# Designing a minibinder against a bacterial PIN domain protein

This site on a bacterial PIN domain-containing protein posed a mixed chemical problem. An exposed strand offered backbone hydrogen bonds and hydrophobic side chains, but acidic and basic residues lay around it, so a binder had to cover a greasy surface while accommodating the charges nearby. Every structure and outcome described here came from computational prediction, and binding was never measured.

Target sequence: MSFDRRIVIDTGVLISAAIRPQSIPALALEKALLYFDVCVSEETLTELAAVLLRRKFDRYAPKALRQTFIDGFRERSVLFAVSGEVSDCPDPKDNKFLALAEAAEAELIVASDPHLTDMHPWRGIPIMPPAAFLVGIR

Starting 65-residue binder: MTEEERRLKREALRRAIAEFRRQFPEFRRGSYRFLVTAYPEDGDFYVEFKVYRGDDLVFEITYRQ

The two are predicted to dock like this:
Amino acid sequence: MSFDRRIVIDTGVLISAAIRPQSIPALALEKALLYFDVCVSEETLTELAAVLLRRKFDRYAPKALRQTFIDGFRERSVLFAVSGEVSDCPDPKDNKFLALAEAAEAELIVASDPHLTDMHPWRGIPIMPPAAFLVGIR
Amino acid sequence: MTEEERRLKREALRRAIAEFRRQFPEFRRGSYRFLVTAYPEDGDFYVEFKVYRGDDLVFEITYRQ
């Protein structure tokens, strides 16, 4: 593992991976963690925890198991401090992924949200859904 | 940031990461926090790369482009 293949993954993909094992998002996340350097920031980790630990996800997996997913993901990720601001995304909550990708000089962003994927390519950074990442990225 | 400045930042970051890996060959992902800062100053373009373990700055390099 080289620290040379930095990528960013949006919260929606991570949520789907956590609650639906063997799904396309779960396979994309496993590929990313095995062969790439998945980048995070304090803000993206905070959002992941805030969303994934909501009661609405109790029907998919126990909260303790969802917390284990978060802890494992954090430990396998590369943490970047983000000092720049980005306001390009029509959904302001998604700007944190753009700012992170720029801070880390990420090779690409894996995202399921059309607000992000419709911006492809953004400042030379590809933005693609998990299925496209699985099929087209080595 | 301009398109050229992004290219310069990316190249400097590649060099900085290579040097960090040389000095820290047993790097564990979850143990470090990375800060990359790029800015123009006095006609030059600077890229700073800093690595923290907890609160401790453990590696730093700056490139002037």

In the starting model, the binder's first strand paired with target L79 and A81. Its first helix ran from target E102 and E105 to the target's N-terminal segment, and the intervening loop reached target D37 and E75.

1. With G30->Y in the binder's loop, the candidate was predicted to bind much more weakly than the starting design, which remained the current lead. Glycine had made a main-chain hydrogen bond with target E75, whereas the tyrosine variant could not be placed reliably. The loop may have needed glycine's small size or backbone freedom.

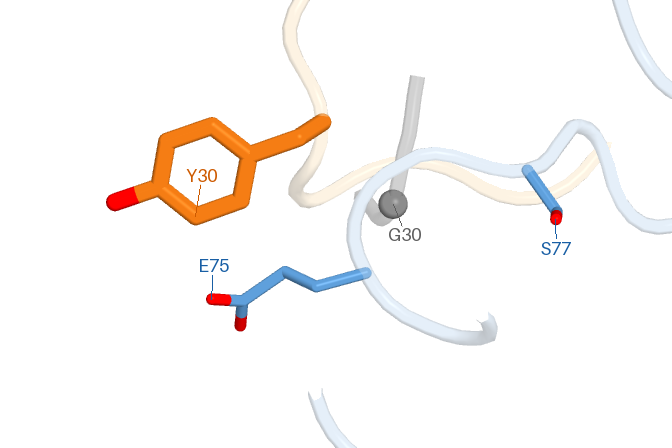
Binder G30->Y is overlaid on the earlier pose, with the old residue in gray, the new in orange, and target E75 and S77 in blue. These views use one predicted model apiece and draw its polar contacts as dashes; a bond that most other predictions lack is treated as absent in the text.

2. Combining I17->V in the helix with R33->Y in the strand made the modelled interaction weaker. Binder I17 had rested against target F3, and R33 against target L79. The new complex was too uncertain to interpret, and neither substitution could be blamed alone.

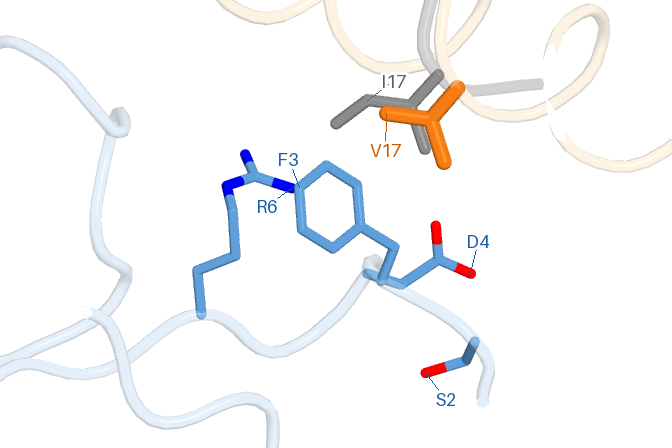
Binder I17->V is shown with target S2, F3, D4 and R6.

3. The candidate carrying R29->K in the loop and L35->V in the strand was predicted to bind more tightly and became the current lead. Like arginine, K29 formed a salt bridge with target D37, hydrogen-bonded to the backbone of target F36, and lay against target M1, R76 and V78, although it fitted less closely against D37. V35 touched target A81 just as leucine had. Such similar contacts did not explain the gain or reveal which substitution supplied it.

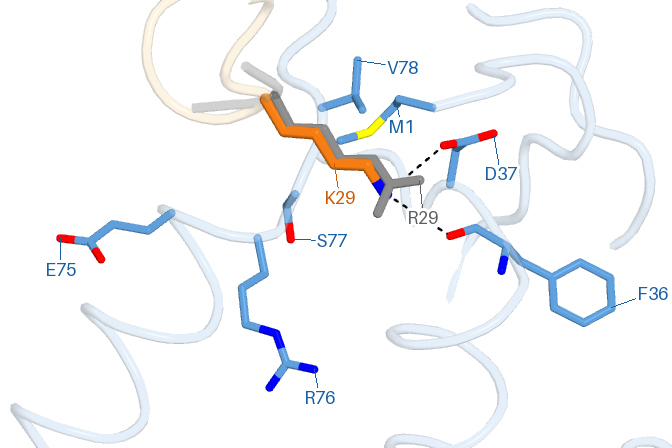
Binder R29->K is shown among target M1, F36, D37, R76 and V78.

4. L13->F in the helix left predicted binding about the same and was not kept. Leucine had contacted target R6 and E105, and the larger ring also reached target F80 and A104. Meanwhile, binder V36 lost its contact with F80, so one hydrophobic contact may simply have replaced another.

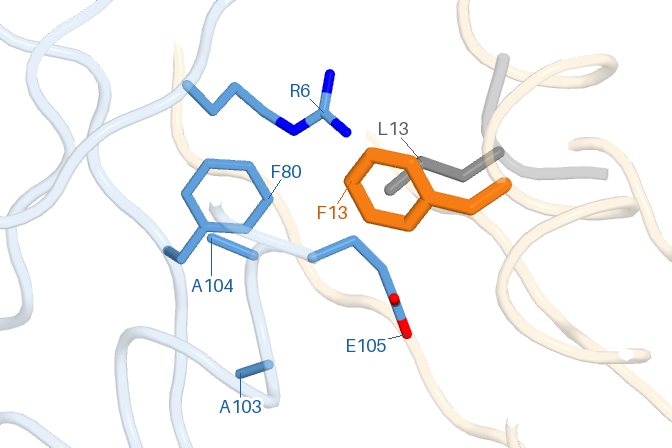
Binder L13->F is shown with target R6, F80, A104 and E105.

5. With R6->F in the helix and F34->I in the strand, the candidate was expected to be a much weaker binder. Binder F6 touched target E105 and lacked arginine's salt bridge to target E102. I34 preserved the backbone pairing and contacts with target F3 and F80, but no longer reached target V78. Elsewhere, binder K29 lost its hydrogen bond, binder V36 left target F80, and binder R10 approached the like charge of target R6. Either substitution could have driven the decline.

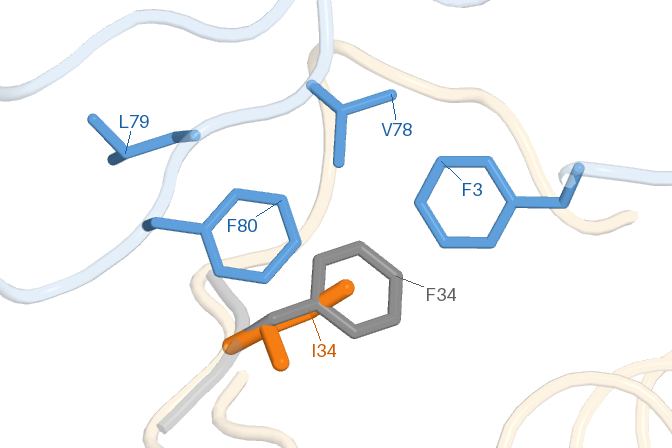
Binder F34->I is shown with target F3, V78, L79 and F80.

6. The modelled interaction got weaker with R10->M in the helix. Arginine had formed a salt bridge with target E105, which methionine only grazed. Since methionine is also long and flexible, the missing positive charge was the likely cause.

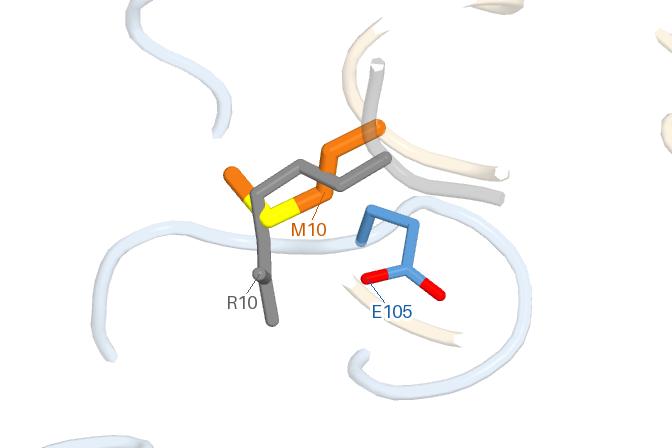
Binder R10->M is shown beside target E105.

7. K9->H in the helix and Y32->W in the loop gave a candidate predicted to bind far more weakly. Lysine had formed a salt bridge with target E105 and a hydrogen bond to the backbone of target E102, while Y32 had only brushed target L79. No dependable arrangement emerged for the variant. A shorter, mostly neutral histidine might have served that acidic patch poorly, but the bulky tryptophan could also have contributed.

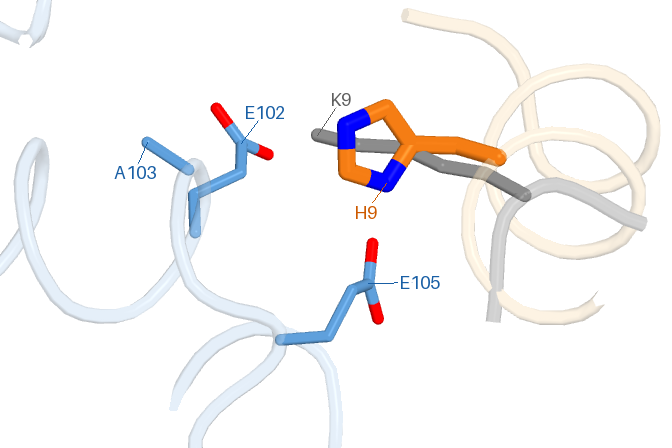
Binder K9->H is shown with target E102, A103 and E105.

8. Pairing binder R6->K with F34->R made the modelled interaction much weaker. R6 had paired with target E102, and F34 had sat among target F3, V78 and F80, but the replacements' contacts could not be established. Burying a charge in that hydrophobic cluster was a plausible penalty, though it was not separated from the change at position 6.

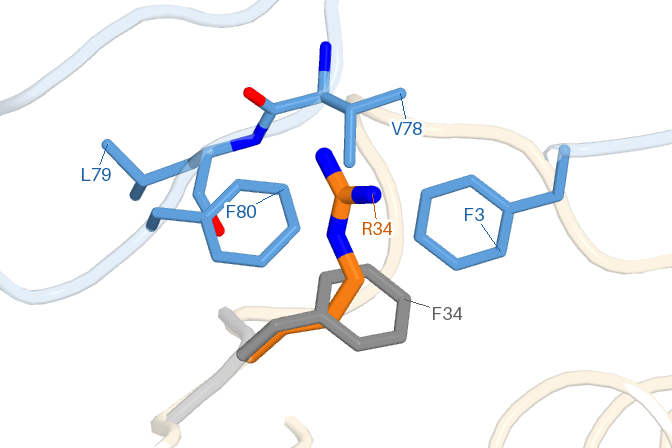
Binder F34->R is overlaid on the earlier pose beside target F3, V78, L79 and F80.

9. F34->Y was predicted to bind about as tightly as the current lead, which stayed in place. Tyrosine retained the backbone pairing and the contacts with target V78 and F80, but lost target F3. Binder R14 gained a contact with target D4, while binder R6 eased off target R123. The position appeared to tolerate an added hydroxyl on its aromatic ring.

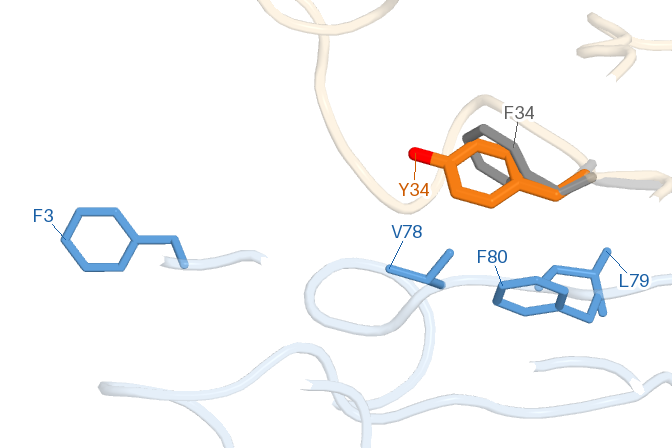
Binder F34->Y is shown with target F3, V78, L79 and F80.

10. The helix substitutions R7->A and K9->Y left the modelled interaction essentially unchanged, and neither was carried forward. Position 7 had no persistent target contact in either form. Y9 lay against target A103 and E105, giving up the salt bridge and hydrogen-bonding to the backbone of A103 instead of E102. Binder L13 gained target A104, and binder R21 lost a hydrogen bond to the backbone of target M1.

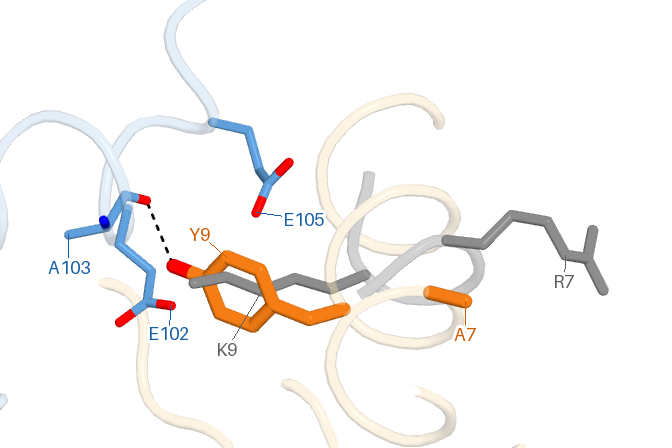
Binder K9->Y and R7->A are shown with target E102, A103 and E105.

11. K9->Y alone was expected to give a weaker binder. Tyrosine made the same contacts as in the preceding candidate, which apparently did not repay the loss of the salt bridge to target E105. The comparison suggested that R7->A had offset the cost, although no direct contact explained how.

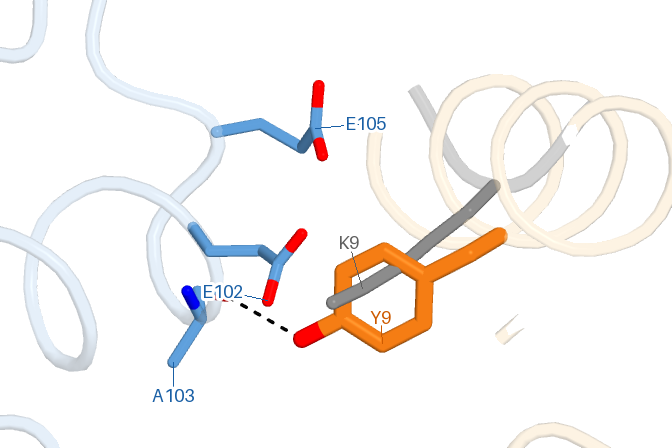
Binder K9->Y is shown with target E102, A103 and E105.

12. With R6->K and K9->T together, the binder was predicted to bind much more weakly. The original residues had formed salt bridges with target E102 and E105, respectively, and the variant found no convincing position on the target. Short, neutral threonine probably could not replace lysine, though R6->K may have shared the cost.

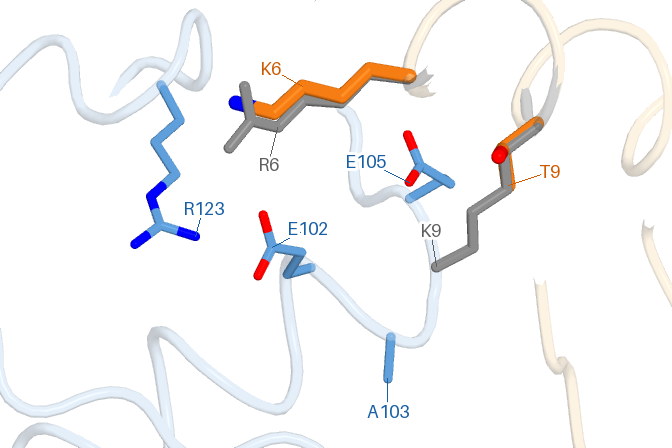
Binder R6->K and K9->T are overlaid on the earlier pose near target E102, A103, E105 and R123.

13. Binder R6->K with K9->R left predicted binding level with the current lead and was not adopted. K6 lost the salt bridge to target E102 while staying near the positive target R123. R9 maintained the bridge to target E105 and hydrogen-bonded to the backbone of target A103. Binder R28 gained a salt bridge with target E75, while binder K29 and V36 lost target M1 and F80, respectively. This candidate differed from the preceding one only at position 9, which pointed to the value of a long, positive side chain there.

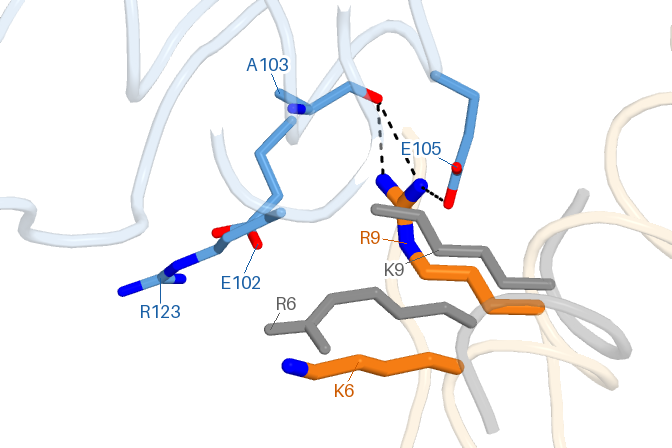
Binder K9->R and R6->K are shown with target E102, A103, E105 and R123.

14. K29->D in the loop weakened the modelled interaction. Aspartate gave up all of lysine's contacts, including the salt bridge to target D37, and merely skimmed target E75. Binder I17 and F34 both lost target F3, and new contacts, including a bridge from binder R21 to D37, evidently did not compensate. Repulsion from D37 may have shifted the binder.

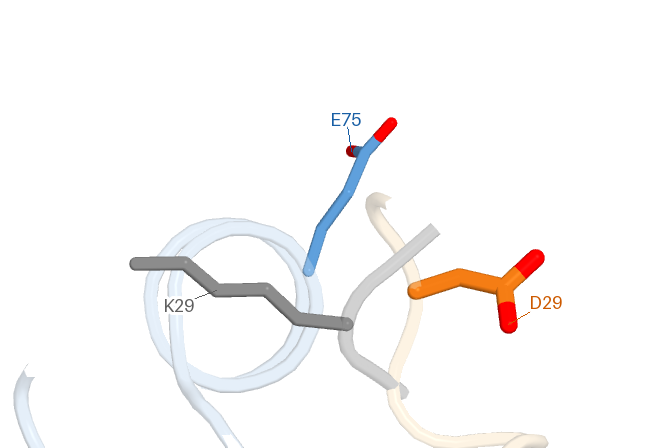
Binder K29->D is shown near target E75, with the old binder overlaid on the new pose.

15. The candidate with L13->R and Y32->I was expected to be a far weaker binder. L13 had nestled against target R6 and E105, and Y32 had made only glancing contact with target L79. The variant's placement was unreliable. Arginine might have been repelled by target R6, but a role for Y32 in shaping the loop was also possible.

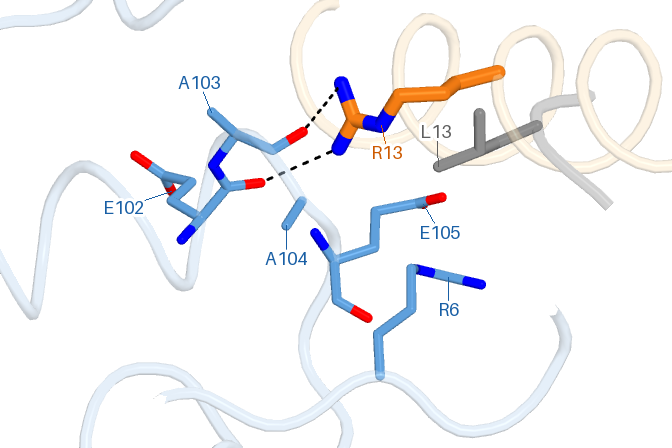
Binder L13->R is shown with target R6, E102, A104 and E105.

16. When I17->D accompanied K29->D, the modelled interaction became much weaker. Isoleucine had contacted target F3 and R6, and lysine had paired with target D37, but no trustworthy geometry was obtained for the aspartates. Because K29->D alone had cost less, placing a carboxylate beside the ring of target F3 probably added a penalty.

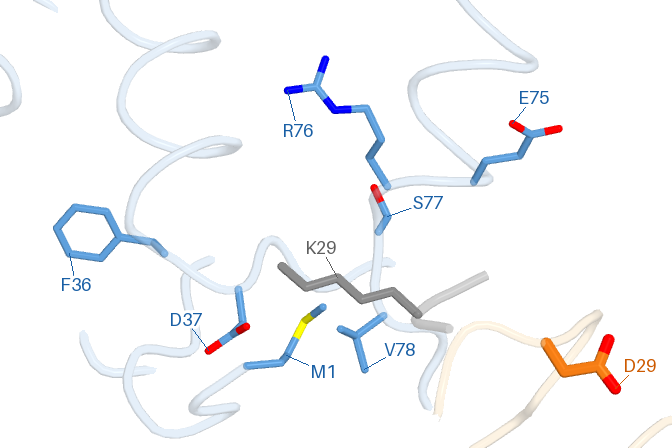
Binder K29->D is overlaid on the earlier pose among target M1, F36, D37, R76 and V78.

17. With R33->L in the strand, the candidate was predicted to bind more tightly and became the current lead. Arginine had contacted only target L79, whereas leucine reached L79, F80 and A81. Binder G30 also switched its main-chain hydrogen bond from target E75 to S77. A branched aliphatic side chain seemed to fit this nonpolar stretch better. Hydrophobic bulk alone might not have sufficed, since tyrosine here had been part of a candidate predicted to bind more weakly.

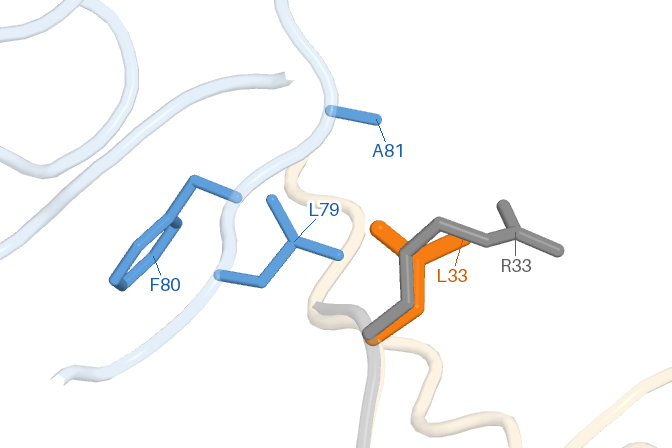
Binder R33->L is shown with target L79, F80 and A81.

The best design overall carried R29->K, L35->V and R33->L. Its interface was modelled with confidence, and it was predicted to bind far more tightly than the starting design.

Final sequence: MTEEERRLKREALRRAIAEFRRQFPEFRKGSYLFVVTAYPEDGDFYVEFKVYRGDDLVFEITYRQ

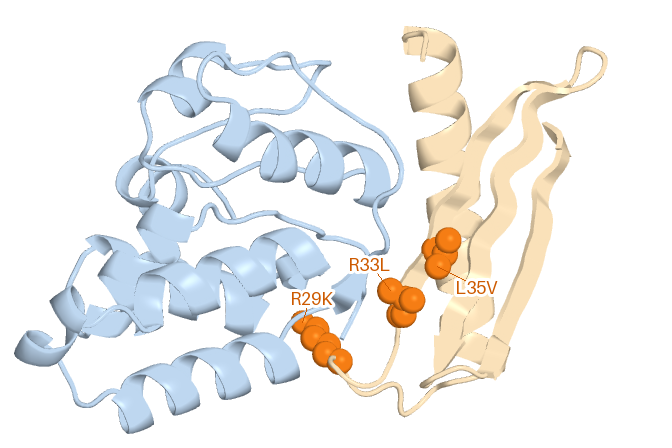
The final complex is shown with the target in pale blue, the binder in pale orange, and side chains that differ from the start as orange spheres.

Against this target, the predictions favored a binder strand that paired with the backbone of target L79 and A81 and covered the neighboring hydrophobic surface. That meant leucine at binder position 33 and an aromatic ring, phenylalanine or tyrosine, at 34, with valines at 35 and 36 alongside. Nonpolar residues at helix positions 13 and 17 extended the interface toward target E105, R6 and F3.

Around that center, the predictions favored long, positive side chains at binder positions 9 and 10, facing target E105, and at 29, facing target D37, with glycine at 30 where the backbones met. The salt bridge from binder position 6 appeared dispensable in at least one combination. The clearest things to avoid were a bulky residue at 30, an acid at 29 or 17, and removal of the charge at 9 or 10. Charges at 13 and 34 also looked unfavorable, although that evidence came only from paired substitutions.